# Fitting a minibinder to a bacterial DUF1445 protein

The target is a bacterial DUF1445 domain-containing protein, and the sequence used here may be just one domain of it.

Target sequence: MIGCSFSFEAELLAAGIEVRHITEGVNVPMYNTNLPLQGAGALHGNMVVSMRPIPASQVAKAVEVTAAIPRVHGAPIHVGNPASLGIKDLSHPDYGDPVTIKDGELPVFWPCGVTPQNAIM

The site includes a target helix carrying Val59, Ala60, Val63, Glu64 and Ala67, with Ala56 and Ser57 just before it. Alongside lie two stretches of target strand and loop, His78 to Asn81 and Asp103 to Pro107. The binder is a 79-residue miniprotein that faces this surface with its β-strands.

Starting binder: RNYSSRYSYLIRYADKKTGEVKEEINYSEELRELLEKLRGLSVSEWLKAAEEFAREHPNATVYEYDDEKYYYIIVILRR

Predicted structure:
């Protein structure tokens, strides 16, 4: 598994927010996006994001809890329509496993804070 | 306590078939005022109103989402 197992997931759970991939016993779904990698790195390709479906009533709390954690993961990069990130089908992640998304839940996307070694591949 | 959340939120969403509207709000005066405006608007007008709010509140972020059943607008205000 690419290392998205962080204390912020424990913080989500402590705040009463289900983490769907944990509930389903699978790896967090991750997607290539249409956002090119930027900055000073020799990195190639596009940004990878992880997705967690969050009930509408809990989205702001999820943002708040994760935004308070130091810089590596921070607040989500996007909430809602996957087409904005160039993601065609949430049921077919590029890495990890698909999870159930229920009506009334919004997909919430975080930058995948995995090691840069995955960006080389 | 001293590090209580600096985020307020408003999520408003409509059943695309029935038109039934649901909303969730974490209290703030600014978002309550926006909510009252949204309650007077049709679903098609929500995004524009939220974007106008965001122009007046530089720490506000607007998202939208559309699943098979609902259309959502989400406004998050960082204080």
């Amino acid at each position: 598994m690419i290392g998205c197992s962080f204390s912020f997931e424990a913080e989500l759970l402590a705040a009463g927010i289900e983490v769907r991939h944990i509930t389903e016993g699978v790896n967090v779904p991750m997607y290539n996006t249409n956002l090119p990698l930027q900055g000073a790195g020799a990195l190639h390709g596009n940004m990878v994001v992880s997705m967690r479906p969050i009930p509408a009533s809990q989205v702001a709390k999820a943002v708040e809890v994760t935004a308070a954690i130091p810089r590596v993961h921070g607040a989500p990069i996007h909430v809602g329509n996957p087409a904005s990130l160039g993601i065609k089908d949430l049921s077919h992640p590029d890495y990890g496993d698909p999870v159930t998304i229920k009506d009334g839940e919004l997909p919430v996307f975080w930058p995948c804070g995995v090691t840069p070694q995955n960006a080389i591949m | 306590r001293n590090y209580s959340s600096r985020y307020s939120y408003l999520i408003r969403y409509a059943d695309k078939k029935t038109g039934e509207v649901k909303e969730e709000i974490n209290y703030s005066e600014e978002l309550r005022e926006l909510l009252e405006k949204l309650r007077g608007l049709s679903v098609s007008e929500w995004l524009k109103a939220a974007e106008e709010f965001a122009r007046e509140h530089p720490n506000a972020t607007v998202y939208e989402y559309d699943d098979e059943k609902y259309y959502y607008i989400i406004v998050i205000l960082r204080r």

Every structure here, and every verdict on whether binding rises, falls or holds, is computed rather than measured. Each round modifies the baseline, meaning the best design so far, and all replacements are in the binder.

## The target helix and its approach

Round 1. What happens to binding if we introduce Tyr9His?

Result: Predicted binding increases greatly. On the binder's first strand, Tyr9 rests against target Ala60, while His9 keeps that contact and also reaches target Ser57. A smaller ring with polar nitrogens may fit better beside these short side chains. His9 joins the baseline.

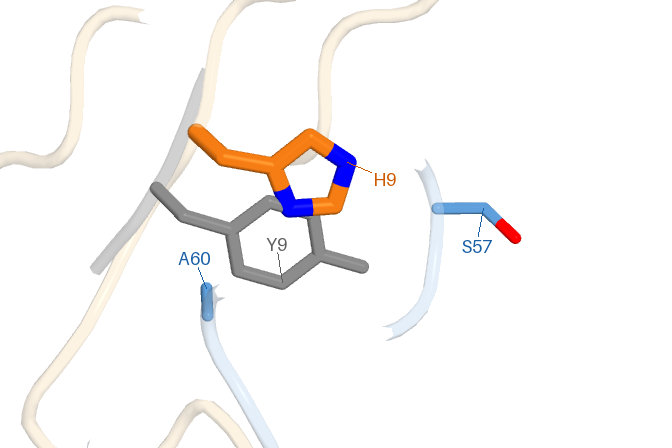
Tyr9His beside target Ser57 and Ala60, with the old side chain gray, the new one orange and target residues blue. Only one of the repeated predictions is pictured each time, with dashes for its possible hydrogen bonds; the text follows the consensus of the predictions, so the two can differ.

Round 2. Is binding better after Asn2Leu and Ile76Val?

Result: No, it is predicted to be much worse. In the baseline, Asn2 grazes target Glu64 and Ile76 leans on target Ala60, but the variant cannot be placed reliably. Shortening Ile76 may cost nonpolar packing, though either replacement could be responsible.

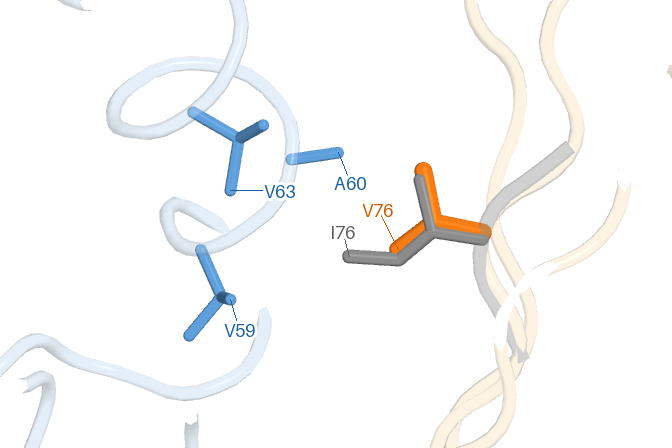
Ile76Val overlaid on the earlier pose, near target Val59, Ala60 and Val63.

Round 3. Would Glu24Phe hurt how the binder sticks?

Result: Yes, it is predicted to hurt badly. Both side chains touch target Ser57 from the second strand, but the binder shifts: Tyr7 gains target Ala67 while Ile76 loses target Ala60. A bulky hydrophobic ring may suit this partly polar loop poorly.

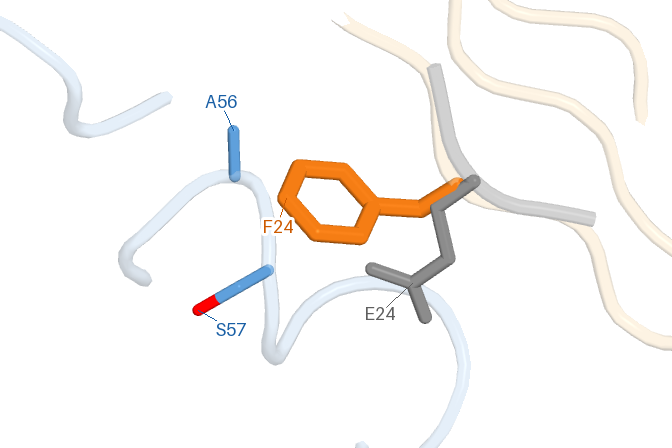
Glu24Phe near target Ala56 and Ser57, with the old binder overlaid on the new pose.

## The binder's sheet and its surroundings

Round 4. Is the variant with Glu23Asp and Glu64Trp a tighter or looser binder than the baseline?

Result: Far looser, by prediction. Binder Glu23 has no lasting target contact, whereas binder Glu64, on the third strand, forms a backbone-to-backbone hydrogen bond with target Asn81. No dependable complex emerges. Disturbing that pairing is a possible cause, but this round cannot separate the replacements.

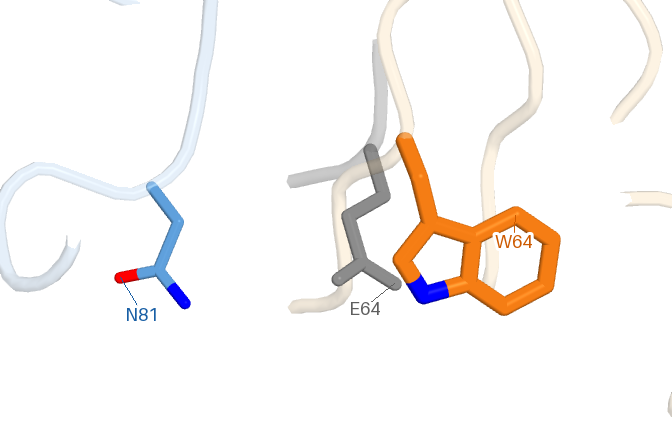
Binder Glu64Trp beside target Asn81.

Round 5. What do Tyr72Trp and Ile76Arg mean for target engagement?

Result: Much weaker engagement is expected. On the fourth strand, Tyr72 lies against target Leu106 and Ile76 against target Ala60, and the variant has no clear docking position. A larger ring could crowd the first spot, and a charge could be unwelcome at the second.

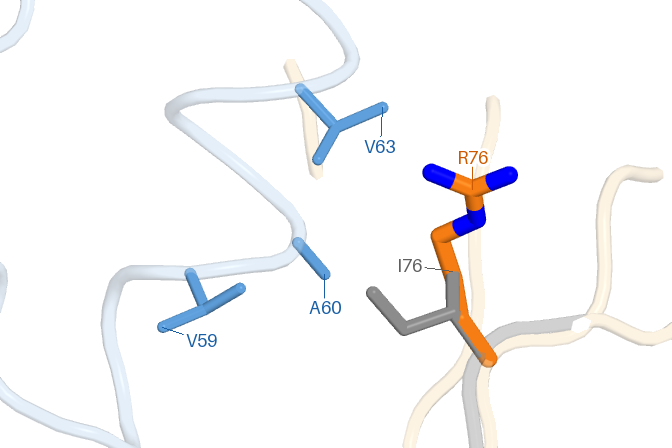
Ile76Arg overlaid on the earlier pose, near target Val59, Ala60 and Val63.

Round 6. True or false: Glu64Leu with Tyr65Asn would favor binding?

Result: False; the pair is predicted to disfavor it strongly. Binder Glu64 pairs with the backbone of target Asn81, and Tyr65 spreads across target Gly80, Asn81, Leu106 and Pro107. The variant's placement is uncertain. Asparagine probably cannot cover the same surface as tyrosine, although the leucine may also do harm.

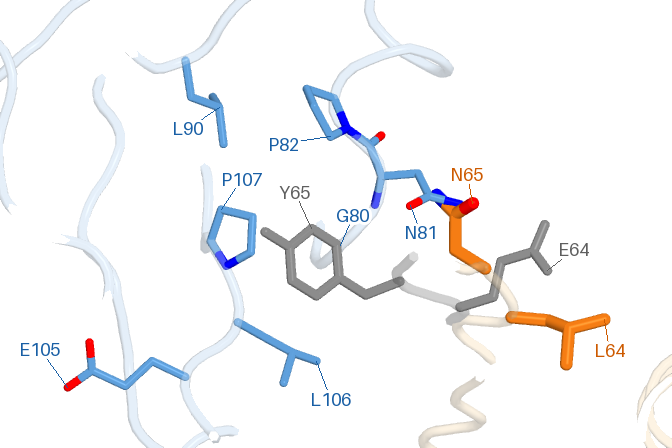
Tyr65Asn and Glu64Leu overlaid on the earlier pose, near target Gly80, Asn81, Leu106 and Pro107.

Round 7. What happens to binding with Arg1Glu and Asp66His?

Result: Computed binding drops sharply. Arg1 has no stable partner on the target, while Asp66 makes a backbone hydrogen bond to target Asn81. The variant finds no convincing fit. Histidine might unsettle the end of the third strand, but the charge reversal at position 1 could matter too.

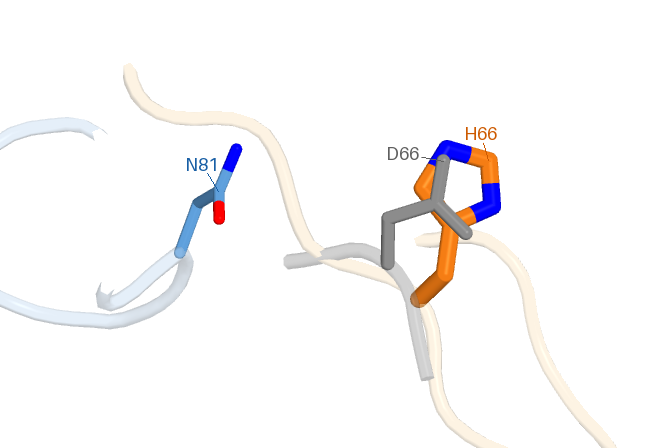
Asp66His beside target Asn81.

Round 8. Is binding better after His9Tyr and Leu47Glu, or not?

Result: Not better; the prediction is far worse. His9 touches target Ser57 and Ala60, Leu47 sits in a binder helix without steady target contact, and the variant cannot be docked with confidence. Undoing round 1 probably contributes, and a charge replacing leucine may also strain the binder's fold.

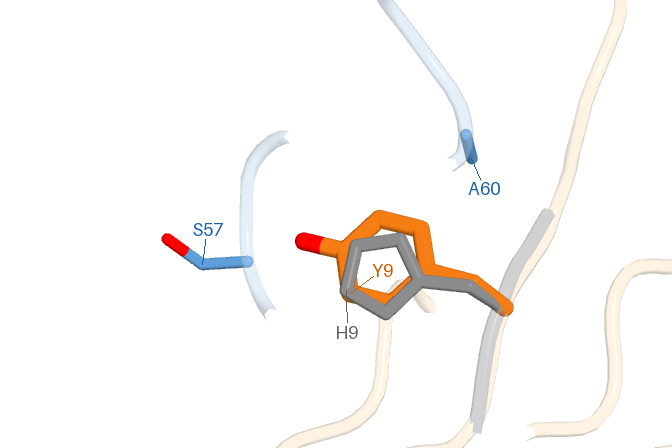
His9Tyr overlaid on the earlier pose, near target Ser57 and Ala60.

Round 9. Would Thr61Ser and Asp67Ser hurt binding?

Result: No, they are predicted to help a great deal. Neither position holds a steady target contact before or after. Elsewhere, binder Tyr70, Tyr72 and Ile74 gain contacts with target Asp103, Gly104 and Val59 respectively, while Tyr63 loses target His78 and Tyr65 loses target Asn81.

In the starting design, Asp67 lies near target Asp103, so removing its negative charge may ease repulsion. The effect cannot be separated from that of Thr61Ser, and both serines enter the baseline.

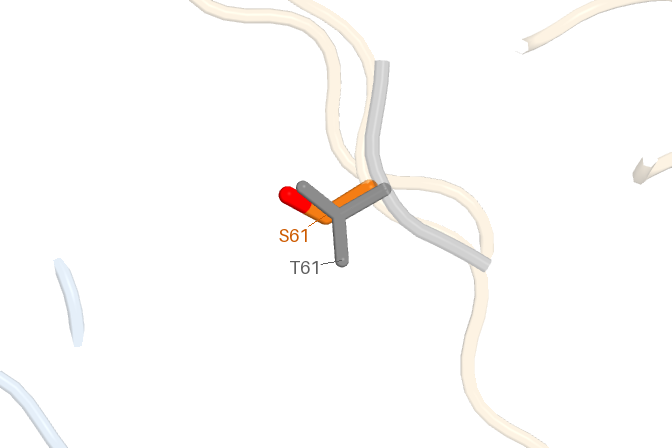
Thr61Ser, with no target residue close enough to draw.

Round 10. Do Arg1Gln and Tyr63Phe make a tighter or looser binder?

Result: Tighter, as modelled. Position 1 still has no regular partner. Tyr63 touches target Val79, whereas Phe63 touches both target Val79 and His78, so shedding the hydroxyl may let the ring settle more closely, though it is not tested alone.

Meanwhile, His9 gains a hydrogen bond to the backbone of target Ala60, Tyr7 reaches target Ala67, and Ile11 meets target Val59. Binder Lys69 loses its salt bridge to target Asp103, and Ile74 and Ile76 leave target Val59 and Ala60 respectively. Both replacements carry forward.

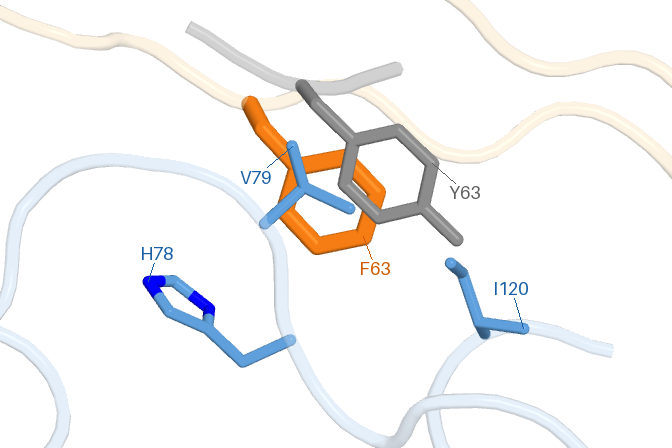
Tyr63Phe with target His78, Val79 and Ile120.

Round 11. How do Phe63Trp and Tyr65Gln affect engagement?

Result: It is predicted to be far weaker. Phe63 covers target His78 and Val79, and Tyr65 covers target Gly80, Leu106 and Pro107. With one ring enlarged and the other removed, no trustworthy arrangement appears. Crowding, lost packing or both could explain it.

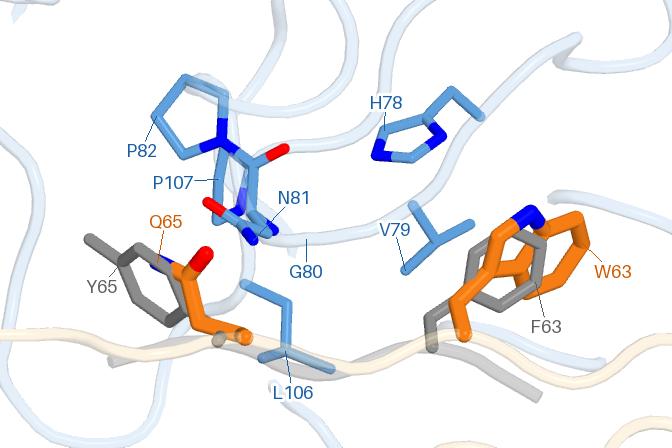
Tyr65Gln and Phe63Trp near target His78, Val79, Gly80, Leu106 and Pro107.

Round 12. True or false: Tyr7Arg with Asp66Glu would favor binding?

Result: False; computed binding suffers heavily. Tyr7 lies along target Ala60, Val63, Glu64 and Ala67. Arg7 keeps only the packing against Val63 and forms a salt bridge with target Glu64, while Glu66 preserves the backbone bond to target Asn81.

His9 also loses target Ser57 and its hydrogen bond to target Ala60, and Lys69 leaves target Asp103. A salt bridge may be poor compensation for broad aromatic packing, though Glu66 could share the blame.

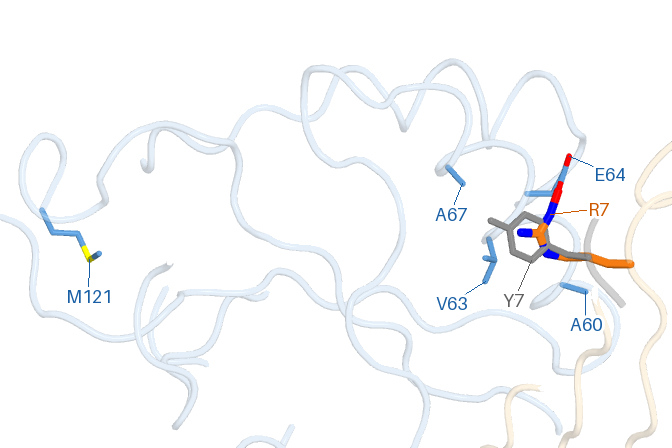
Tyr7Arg against target Ala60, Val63, Glu64 and Ala67.

## Around target Asn81 and Leu106

Round 13. What happens if we introduce Glu64Phe in the binder?

Result: Predicted binding falls steeply. The glutamate's backbone bonds to that of target Asn81, but the phenylalanine variant has no reliable placement. Phenylalanine offers the same backbone groups, so this contact alone does not explain the loss.

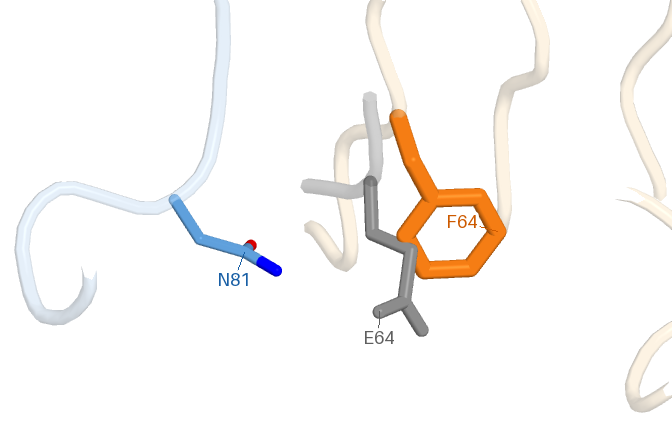
Binder Glu64Phe beside target Asn81.

Round 14. Is binding better after Tyr72His and Ile74Leu?

Result: No, it is modelled as much worse. His72 keeps target Leu106 but loses tyrosine's packing and hydrogen bond at target Gly104, perhaps because it is too short to reach that backbone. Leu74 also keeps Leu106, trading target Val79 for Val59.

Contacts appear elsewhere, including Lys69's salt bridge to target Asp103, but the helix contacts that Tyr7, His9 and Ile11 gain in round 10 disappear.

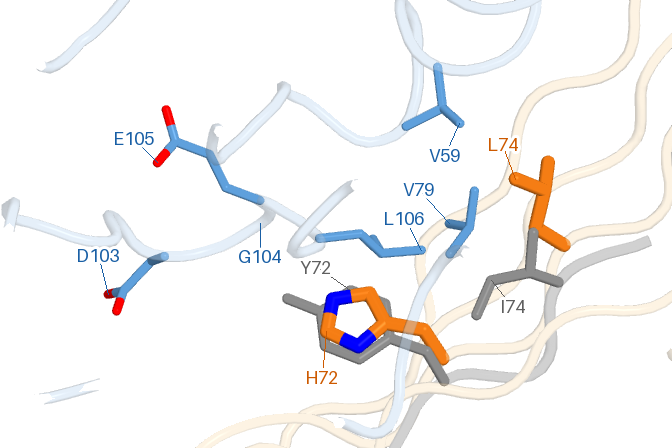
Tyr72His and Ile74Leu near target Val59, Val79, Gly104 and Leu106.

Round 15. Would Glu64Leu alone hurt the binder's grip?

Result: Yes, it is expected to hurt severely. The baseline's backbone pairing with target Asn81 gives way to an uncertain complex, so this replacement from round 6 is damaging by itself. Every hydrophobic residue tried here fares poorly, suggesting that glutamate helps maintain the strand's shape or polar surroundings.

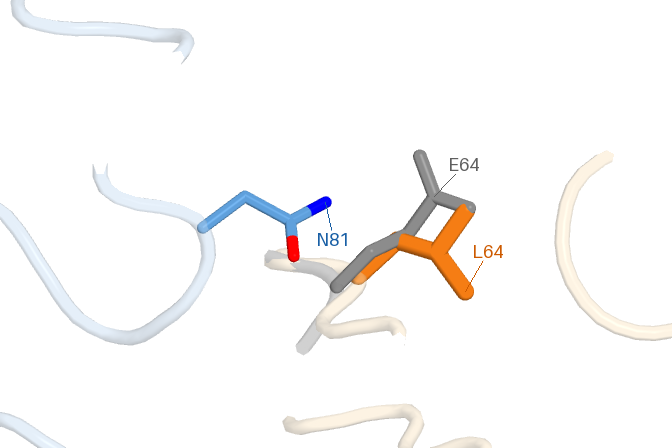
Binder Glu64Leu overlaid on the earlier pose, beside target Asn81.

Round 16. Is the Ile74Ser variant tighter or looser?

Result: Much looser, the prediction says. Ile74 nestles against target Val79 and Leu106, whereas Ser74 only brushes target Ala56 and Leu106. The binder shifts, gaining contacts such as a salt bridge from Arg6 to target Glu64, but Tyr7 loses target Val63 and Ala67, and His9 loses its hydrogen bond. Serine seems too small and polar for this greasy patch.

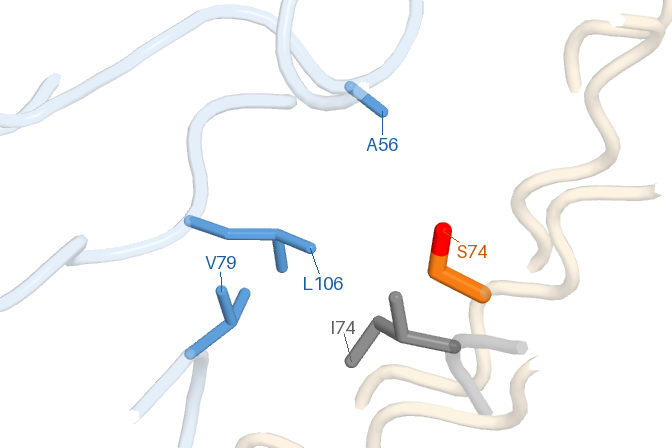
Ile74Ser with target Ala56, Val79 and Leu106.

## From target Ala56 along the helix

Round 17. What do Ser4His and Glu24Trp do to engagement?

Result: Predicted engagement is far weaker. Ser4 skims target Ala60 and Glu64, while Glu24 rests on target Ala56 and Ser57. The variant has no well-defined binding position. Tryptophan may share phenylalanine's difficulty from round 3, though His4 could contribute.

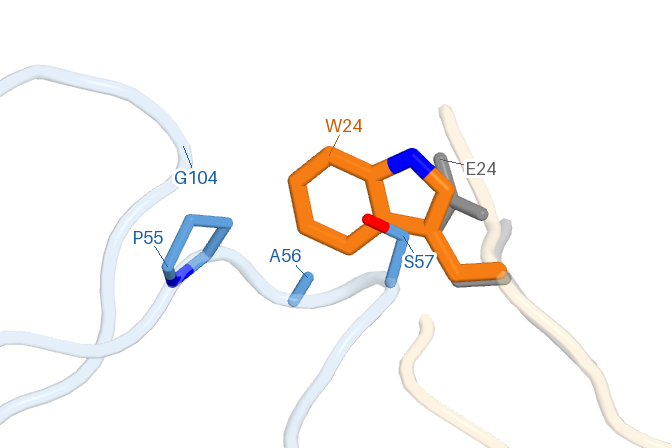
Glu24Trp overlaid on the earlier pose, near target Pro55, Ala56, Ser57 and Gly104.

Round 18. True or false: Glu24Leu would favor binding?

Result: False; it is computed to be strongly unfavorable. Leu24 still touches target Ala56 and Ser57, but Tyr7 loses target Ala60, and His9 loses both target Ser57 and its hydrogen bond. Since leucine fares badly as well as the large rings, polarity or charge probably matters here beyond size.

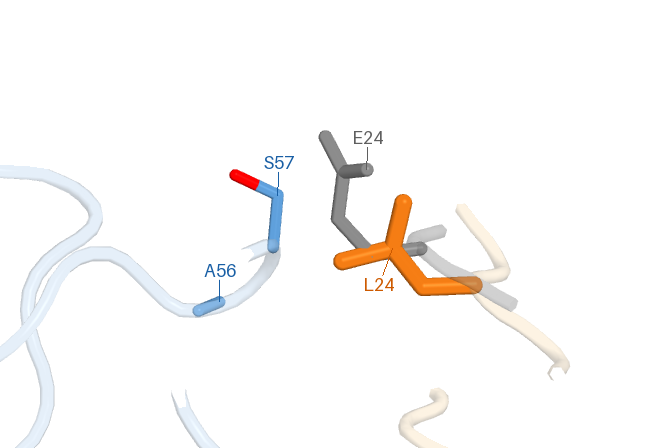
Glu24Leu beside target Ala56 and Ser57.

Round 19. What happens to binding with Tyr7Arg and Ser61Thr?

Result: It is predicted to decrease greatly. Arg7 merely grazes target Val63 and Glu64 where tyrosine lies along the helix, and position 61 stays without a steady contact. His9's hydrogen bond goes, Glu24 leaves target Ala56, and Ile74 leaves target Val79. The parallel with round 12 points toward Arg7, although neither round isolates it.

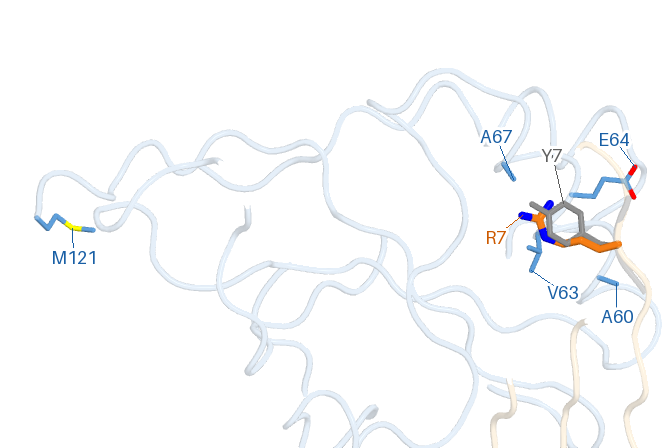
Tyr7Arg near target Ala60, Val63, Glu64 and Ala67.

## The whole interface

The best design overall comes from round 10. It carries Arg1Gln, Tyr9His, Thr61Ser, Tyr63Phe and Asp67Ser, has a confidently modelled interface, and is predicted to bind far better than the start.

Final binder: QNYSSRYSHLIRYADKKTGEVKEEINYSEELRELLEKLRGLSVSEWLKAAEEFAREHPNASVFEYDSEKYYYIIVILRR

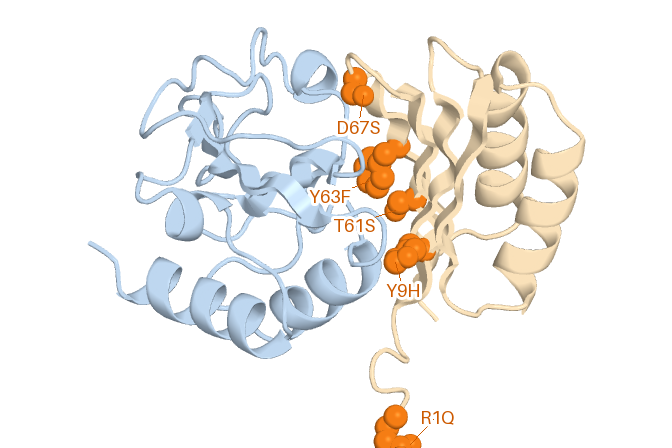
The final complex, with the target pale blue, the binder pale orange and side chains that differ from the start as orange spheres.

Along the target helix and its preceding loop, the predictions favor an aromatic Tyr7, a compact, hydrogen-bonding His9 and a polar Glu24 on the binder. Across the target's His78 to Asn81 and Gly104 to Pro107 stretches, they favor the binder rings Phe63, Tyr65 and Tyr72, with hydrophobic Ile74 beside them and Ile76 toward the helix. Binder Glu64 and Asp66 supply backbone hydrogen bonds to target Asn81, and a neutral residue at binder position 67 appears preferable near target Asp103.

The evidence is clearest at binder positions 9, 24, 64 and 74, where replacements are tested singly. There the predictions argue against tyrosine at 9, hydrophobic residues at 24 or 64, and serine at 74. More tentatively, they discourage exchanging the binder's tyrosines at 7, 65 and 72 for charged or smaller polar side chains.